The surface we are looking at belongs to Drosophila SAP18, a histone deacetylase complex subunit. It is made of a few strands and a helix, flanked by loops, and a 67-residue minibinder lies across it.

Here is the target: MANVESMIVEEKTQVKQIDREKTCPMLLRVFCSTGRHHSVSEYMFGNVPTNELQIYTWQDATLHELTSLVRDVNPDTRKKGTYFDFAVVYPNFRSNHFQMREIGVTCTGQKGIDDNKTLAQAKFSIGDFLDISITPPNRLPPTARRQRPY

And here is the starting binder: SKEEIEAQIREVEKEQREEWQKVVEEAKAAGNLTEAVKKEIIVFPMSEKERELFKQLEDLYWALRRQ

A model of the two together, with the target as the first chain:
Amino acid sequence: MANVESMIVEEKTQVKQIDREKTCPMLLRVFCSTGRHHSVSEYMFGNVPTNELQIYTWQDATLHELTSLVRDVNPDTRKKGTYFDFAVVYPNFRSNHFQMREIGVTCTGQKGIDDNKTLAQAKFSIGDFLDISITPPNRLPPTARRQRPY
Amino acid sequence: SKEEIEAQIREVEKEQREEWQKVVEEAKAAGNLTEAVKKEIIVFPMSEKERELFKQLEDLYWALRRQ
Repeated sequence: MANVESMIVEEKTQVKQIDREKTCPMLLRVFCSTGRHHSVSEYMFGNVPTNELQIYTWQDATLHELTSLVRDVNPDTRKKGTYFDFAVVYPNFRSNHFQMREIGVTCTGQKGIDDNKTLAQAKFSIGDFLDISITPPNRLPPTARRQRPY
Repeated sequence: SKEEIEAQIREVEKEQREEWQKVVEEAKAAGNLTEAVKKEIIVFPMSEKERELFKQLEDLYWALRRQ
């Protein structure tokens, strides 16, 4: 009897809803790269990769929302078919090494299974970094693929 | 200690909420509070005070995670 009532009460509370006017956003430190993620070694010794993007957002932000924000500041990533591979970079407490955990993928112009995944569901913690591998559409002209027409 | 770090985190978070409320009230007064601020947003740039608090909180969470 009591266990059922407890579960019903928790289900009704919807504790993941955030009132963004009353909740201070967290700082999301984002590092983008074309076609690959940065090496975890670039995050050692108090260092980070170049070209940091700082996004102030909330734990209920989705990968779809984050993709939109990246497109707003980098128009070259707006091409249909561009893939965004999201990874969280987090510390290993014993080794002073960072580790990387892929959390989902989005694609411009396509709905995807990870679109509505939140930073909370990905277990993003304050102090983590977000590393995004951005892969342009695989329809580059043949001459671009050849590299040296000479 | 862990308890001291957690207490410092709570103090920084209190200051963050106070600064954020000023940002929200200022945006409301200027007519600039948009649906994006309420639902999904980049809010950049933040005040110098807020940036300092974000850094302090980051350092405290790092210290806590090492406990």

The binder's first helix sets W20 against the target loop running from R20 to P25. A binder loop carrying I42 and M46 crosses target I55, Y56 and L69, and the third helix reaches from target L27 toward I126 and F93. Every structure and effect we discuss is computed rather than measured.

## Round 1

The binder with W20N/K39Y/F54D should bind far less avidly than the starting design, which remains the current lead. W20 had hydrogen-bonded to the backbone of target R20, E21 and T23 while resting against P25 and W58. F54 had covered target C24 through L27 and Y56, whereas K39 was peripheral. The variant cannot be placed reliably, plausibly because two large rings give way to small polar groups on a greasy surface.

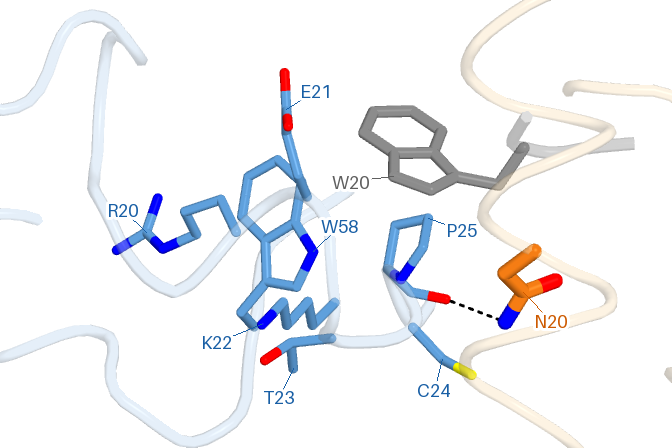
W20N, with the old side chain gray and the new one orange, beside target R20 through P25 and W58 in blue. In every panel, a dashed line is a polar contact in that particular model; only those that persist from model to model count as bonds in the text.

## Round 2

For this binder, V37L/V43S/W62Y is predicted to help binding, so we carry all three forward. The longer L37 settles against target R20, which valine only grazed. Y62 keeps target P91 and trades F98 for F93, while S43 makes no lasting contact. Either new contact could contribute.

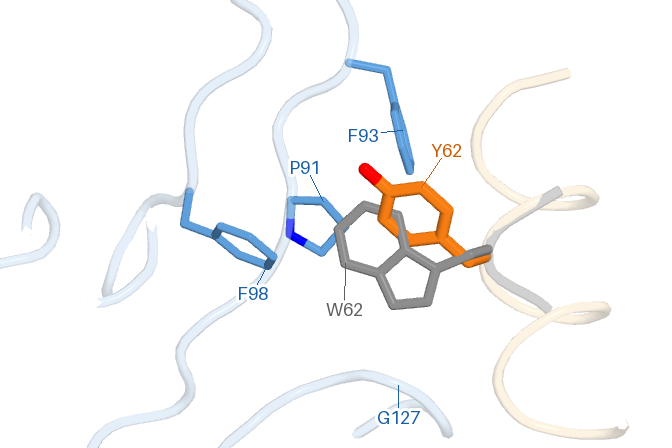
W62Y near target P91, F93 and F98.

## Round 3

The W20Y/Y62I/R65Q/R66K variant's predicted affinity decreases, and the current lead stays. Y20 keeps its hydrogen bond to target R20 but loses those to E21 and T23. I62 lets go of target P91, Q65 forfeits the salt bridge to target D128, and K66 still meets target F93. Both ends of the interface seem to suffer.

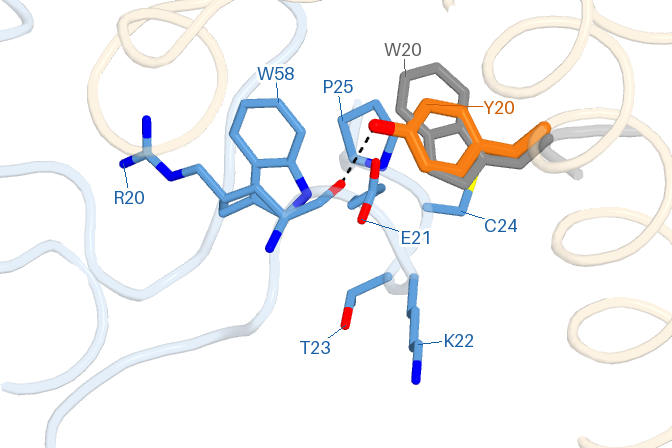
W20Y beside target R20, E21, T23 and W58.

## Round 4

With Q16M/W20Y/E40F/I41Y, the modelled complex stays about as strong, and we keep the current lead. M16 still meets target C24, and Y20 again sheds hydrogen bonds. But F40 now lies against target P25, Y56 and W58, and Y41 hydrogen-bonds to target D72, so gains in the loop may offset the missing tryptophan.

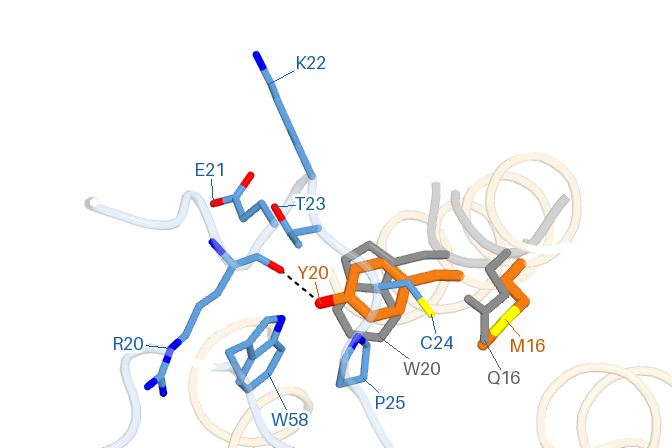
W20Y/Q16M beside target R20 through P25 and W58.

## Round 5

With F44A/F54H/Y62L/R65A, the modelled binder probably grips the target worse, so these edits are dropped. A44 loses target Y56, L62 leaves target P91 and F93, and A65 cannot pair with target D128. H54 keeps its neighbors, though a more polar ring may suit them less well.

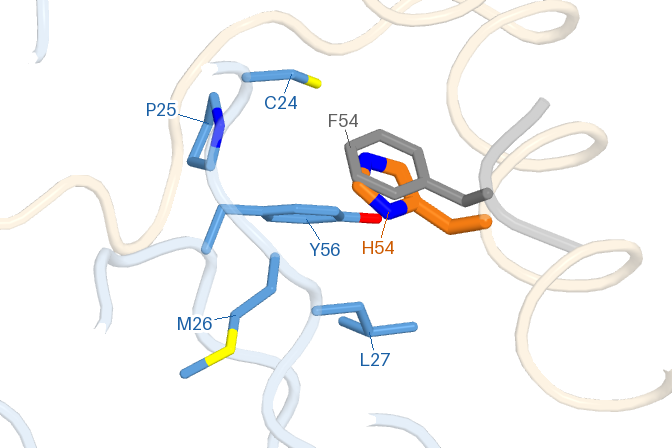
F54H near target M26, L27 and Y56.

## Round 6

We next evaluate E40G/M46P/E50I/R51D, which helps predicted binding and becomes the current lead. G40 removes a negative charge close to target E65. I50 reaches target C24 and D51 hydrogen-bonds to target Y56, both from previously idle positions. P46 stays on that tyrosine, and binder S43 gains a backbone hydrogen bond with target Q54. Less repulsion and a better seated loop may both matter.

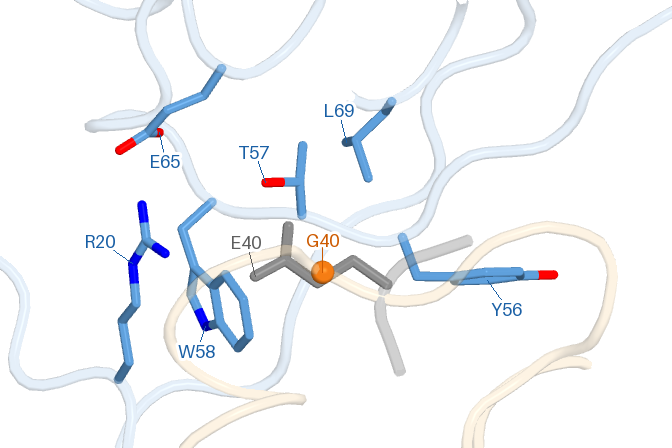
E40G near target Y56, W58 and E65.

## Round 7

The binder with S43V/P45K/P46K/Y62W should bind less avidly than the current lead, which stays. V43 loses the backbone bond to target Q54, and K45 leaves target Y56, although K46 still touches it. W62 holds target F93 and G127 but not P91. Proline restricts a backbone, so replacing both may loosen the loop.

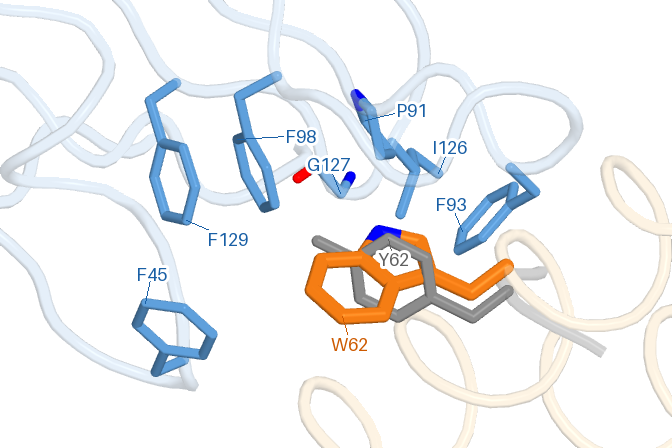
Y62W among target P91, F93 and G127.

## Round 8

For this binder, E15A/I42L/E58R is predicted to be binding-neutral, and we leave it behind. Position 15 is off the interface. L42 keeps target L69 and swaps V73 for I55, one hydrophobic neighbor for another. R58 brings a positive charge near target R29, with no evident net cost.

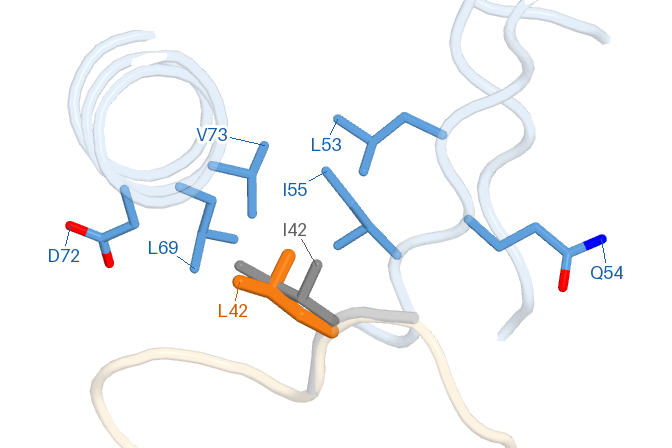
I42L among target I55, L69 and V73.

## Round 9

The I41M/S43K/P46V/Y61V variant's computed affinity is maintained, and the current lead stands. M41 preserves the backbone bond with target Y56 and adds side-chain contact there. K43 loses its bond to target Q54, V46 only skims target Y56, and V61 still reaches target I126. Gains and losses appear to cancel.

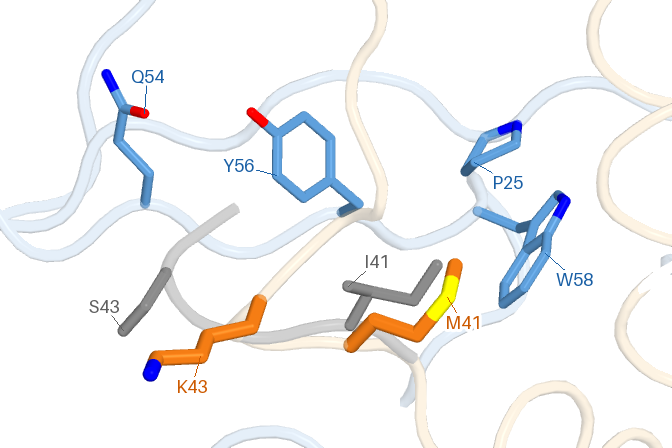
I41M/S43K near target Q54 and Y56.

## Round 10

Owing to G40E/I42A/P46K, the modelled complex weakens, so nothing carries forward. A42 keeps target L69 but loses V73, and neither E40 nor K46 finds a steady partner. The whole binder shifts, and its L37 comes off target R20. Editing this loop can evidently disturb contacts beyond it.

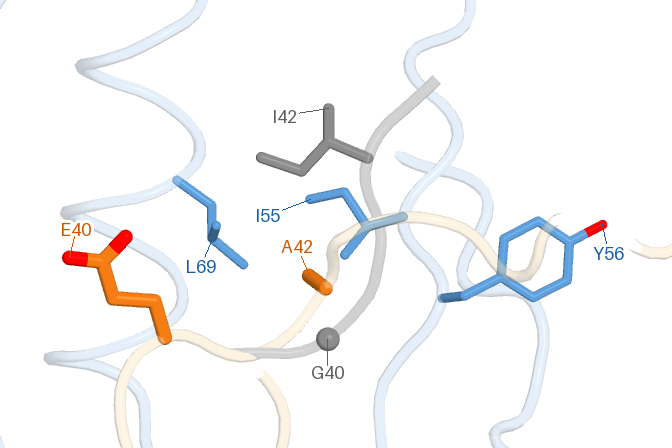
I42A/G40E near target I55, Y56 and L69, with the old binder laid onto the new pose.

## Round 11

With L37V/I42E/Y62W, this binder is expected to grip about the same, and the current lead stays. V37 holds target R20 but gives up E21 and W58, while W62 trades target G127 for F98. E42 still lies on target L69 and V73 despite the like charge of nearby D72, suggesting that reach matters more here than strict hydrophobicity.

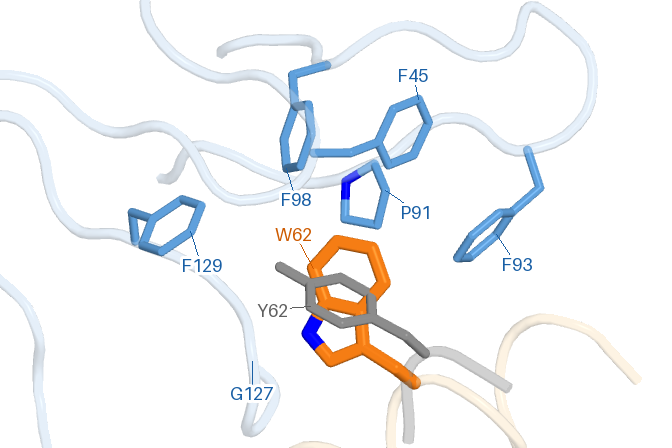
Y62W among target P91, F93, F98 and G127.

## Round 12

Now we evaluate L37E/K38P/F44I, which neither helps nor hurts predicted binding and is not kept. E37 loses target E21, W58 and the backbone bond to R20, but P38 picks up those very contacts, apparently standing in for its neighbor. Position 44 only brushes target Y56 either way.

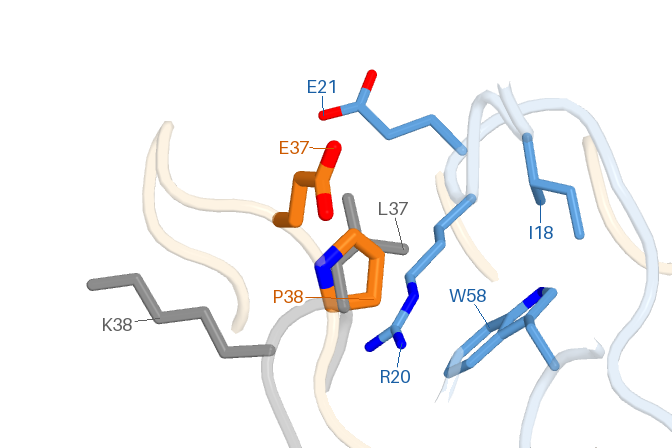
L37E/K38P beside target R20, E21 and W58.

## Round 13

The binder with Q16E/I41N/P45A should bind about as avidly as the current lead, which we retain. E16 stays on target C24, and A45 on target Y56. N41 keeps the bond to that tyrosine's backbone. Such a bond uses main-chain atoms, so quite different residues can supply it.

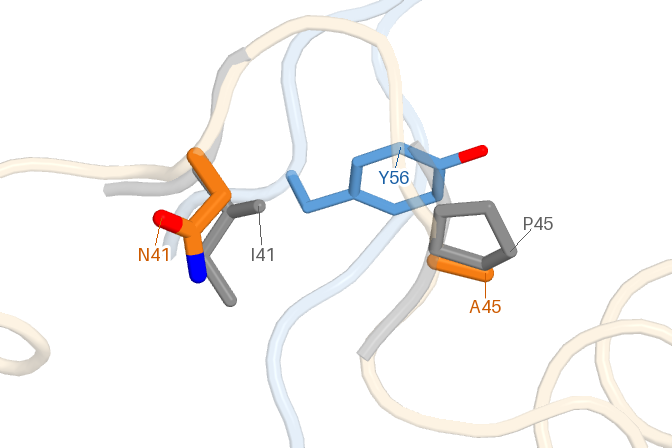
I41N/P45A beside target Y56.

## Round 14

For this binder, I42A/P46K/F54Y is predicted to hinder binding, and we discard it. A42 loses target L69 and V73, K46 hardly reaches target Y56, and the loop's backbone bonds to target Q54 and Y56 disappear. Y54 keeps its packing and adds a hydrogen bond to the target L27 backbone, so the loop is the likelier problem.

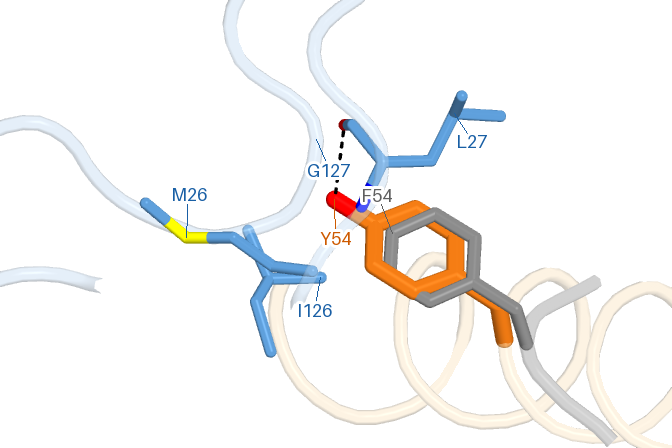
F54Y near target M26, L27 and I126.

## Round 15

The I41N/I50L/F54Q/E58R variant's predicted affinity falls, leaving the current lead in place. Binder Q54 hydrogen-bonds to the backbone of target P25 and L27 but loses I126. This time N41 loses its bond to target Y56. L50 stays on target C24, and R58 again approaches the like charge of target R29. The new polar contacts apparently cannot cover the losses.

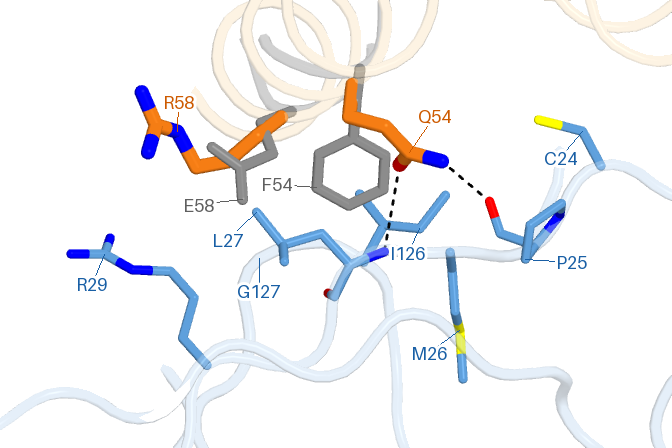
F54Q/E58R near target P25, L27, R29 and I126.

## Round 16

Owing to K14A/I42L/E58R, the modelled complex strengthens slightly, and this becomes the current lead. L42 again rests on target I55 and L69, R58 grazes target I126 and G127, and position 14 has no stable partner. Two of these edits appeared in the neutral round 8, so we should read little into this small gain.

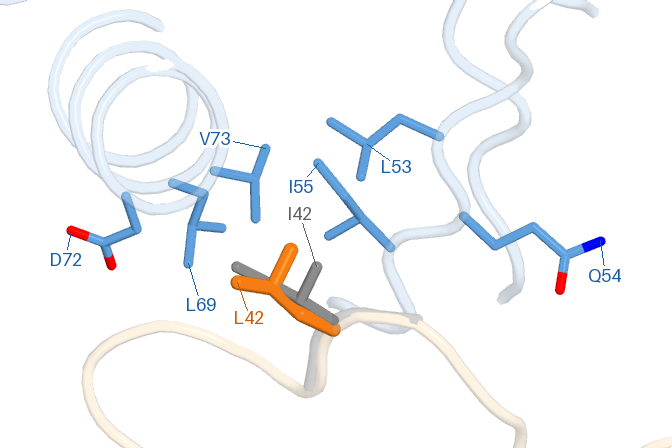
I42L beside target I55, L69 and V73.

## Round 17

With E25A/A27L/N32K/F54Y, this binder is predicted to grip far better, and all four edits join the current lead. Positions 25, 27 and 32 have no steady target contact before or after. Y54 keeps target L27 and I126 but loses M26, and the salt bridge from binder K28 to target E21 also goes. The contacts do not explain this large gain.

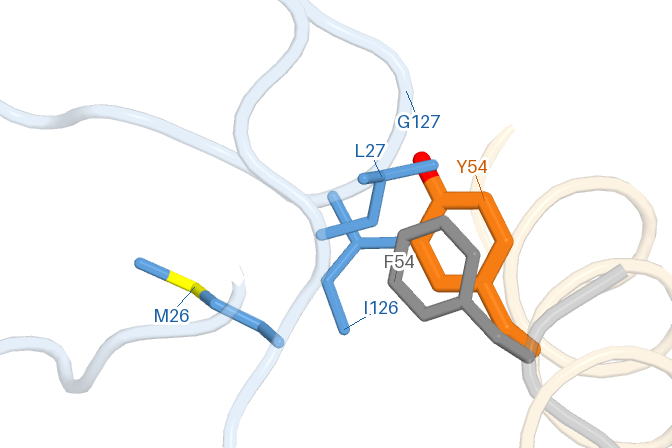
F54Y beside target M26, L27, I126 and G127.

## Round 18

We evaluate K28I/Y54V/R58M, which neither helps nor hurts computed binding, so the current lead stands. Positions 28 and 58 are marginal to the interface either way. V54 keeps target L27 while losing I126, which suggests that a smaller hydrophobic group can serve in place of a ring.

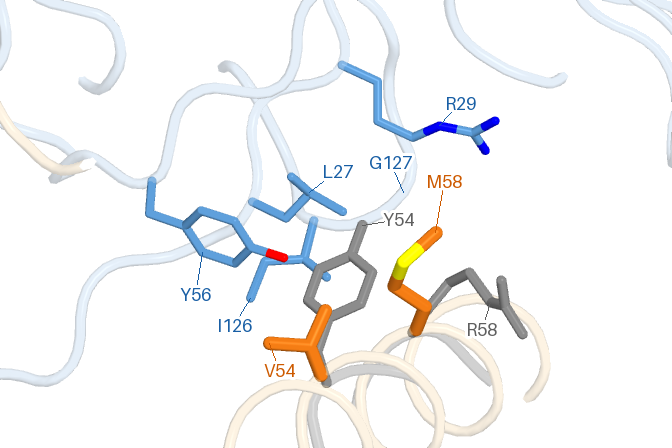
Y54V/R58M near target L27, R29 and I126.

## What this surface wants

The best design comes from round 17 and is predicted to bind far better than the start. It carries K14A/E25A/A27L/N32K/V37L/E40G/I42L/V43S/M46P/E50I/R51D/F54Y/E58R/W62Y.

Here is its sequence: SKEEIEAQIREVEAEQREEWQKVVAELKAAGKLTEALKKGILSFPPSEKIDELYKQLRDLYYALRRQ

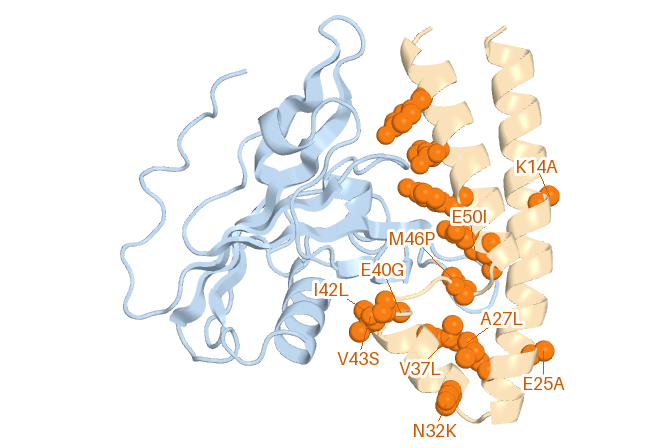
The final complex, with the target pale blue, the binder pale orange and side chains that differ from the start as orange spheres.

Because the edits always come in groups, each preference is an inference. At one end, the predictions favor tryptophan at binder position 20, where it both covers the target's R20 to P25 loop and hydrogen-bonds to its backbone, with binder L37 alongside. At the other, they favor an aromatic residue at 62 near target P91 and F93, and arginine at 65 to pair with target D128. Between them, position 54 meets target L27 with phenylalanine, tyrosine or valine, whereas variants with aspartate, glutamine and probably histidine fare worse.

In the binder loop, the predictions favor backbone pairing from positions 41 and 43 to target Y56 and Q54, as seen with glycine at 40 and proline at 46, and a side chain at 42 long enough to reach the patch around target I55 and L69. They argue against alanine at 42 and lysine at 46, both of which appear only in variants predicted to bind more weakly.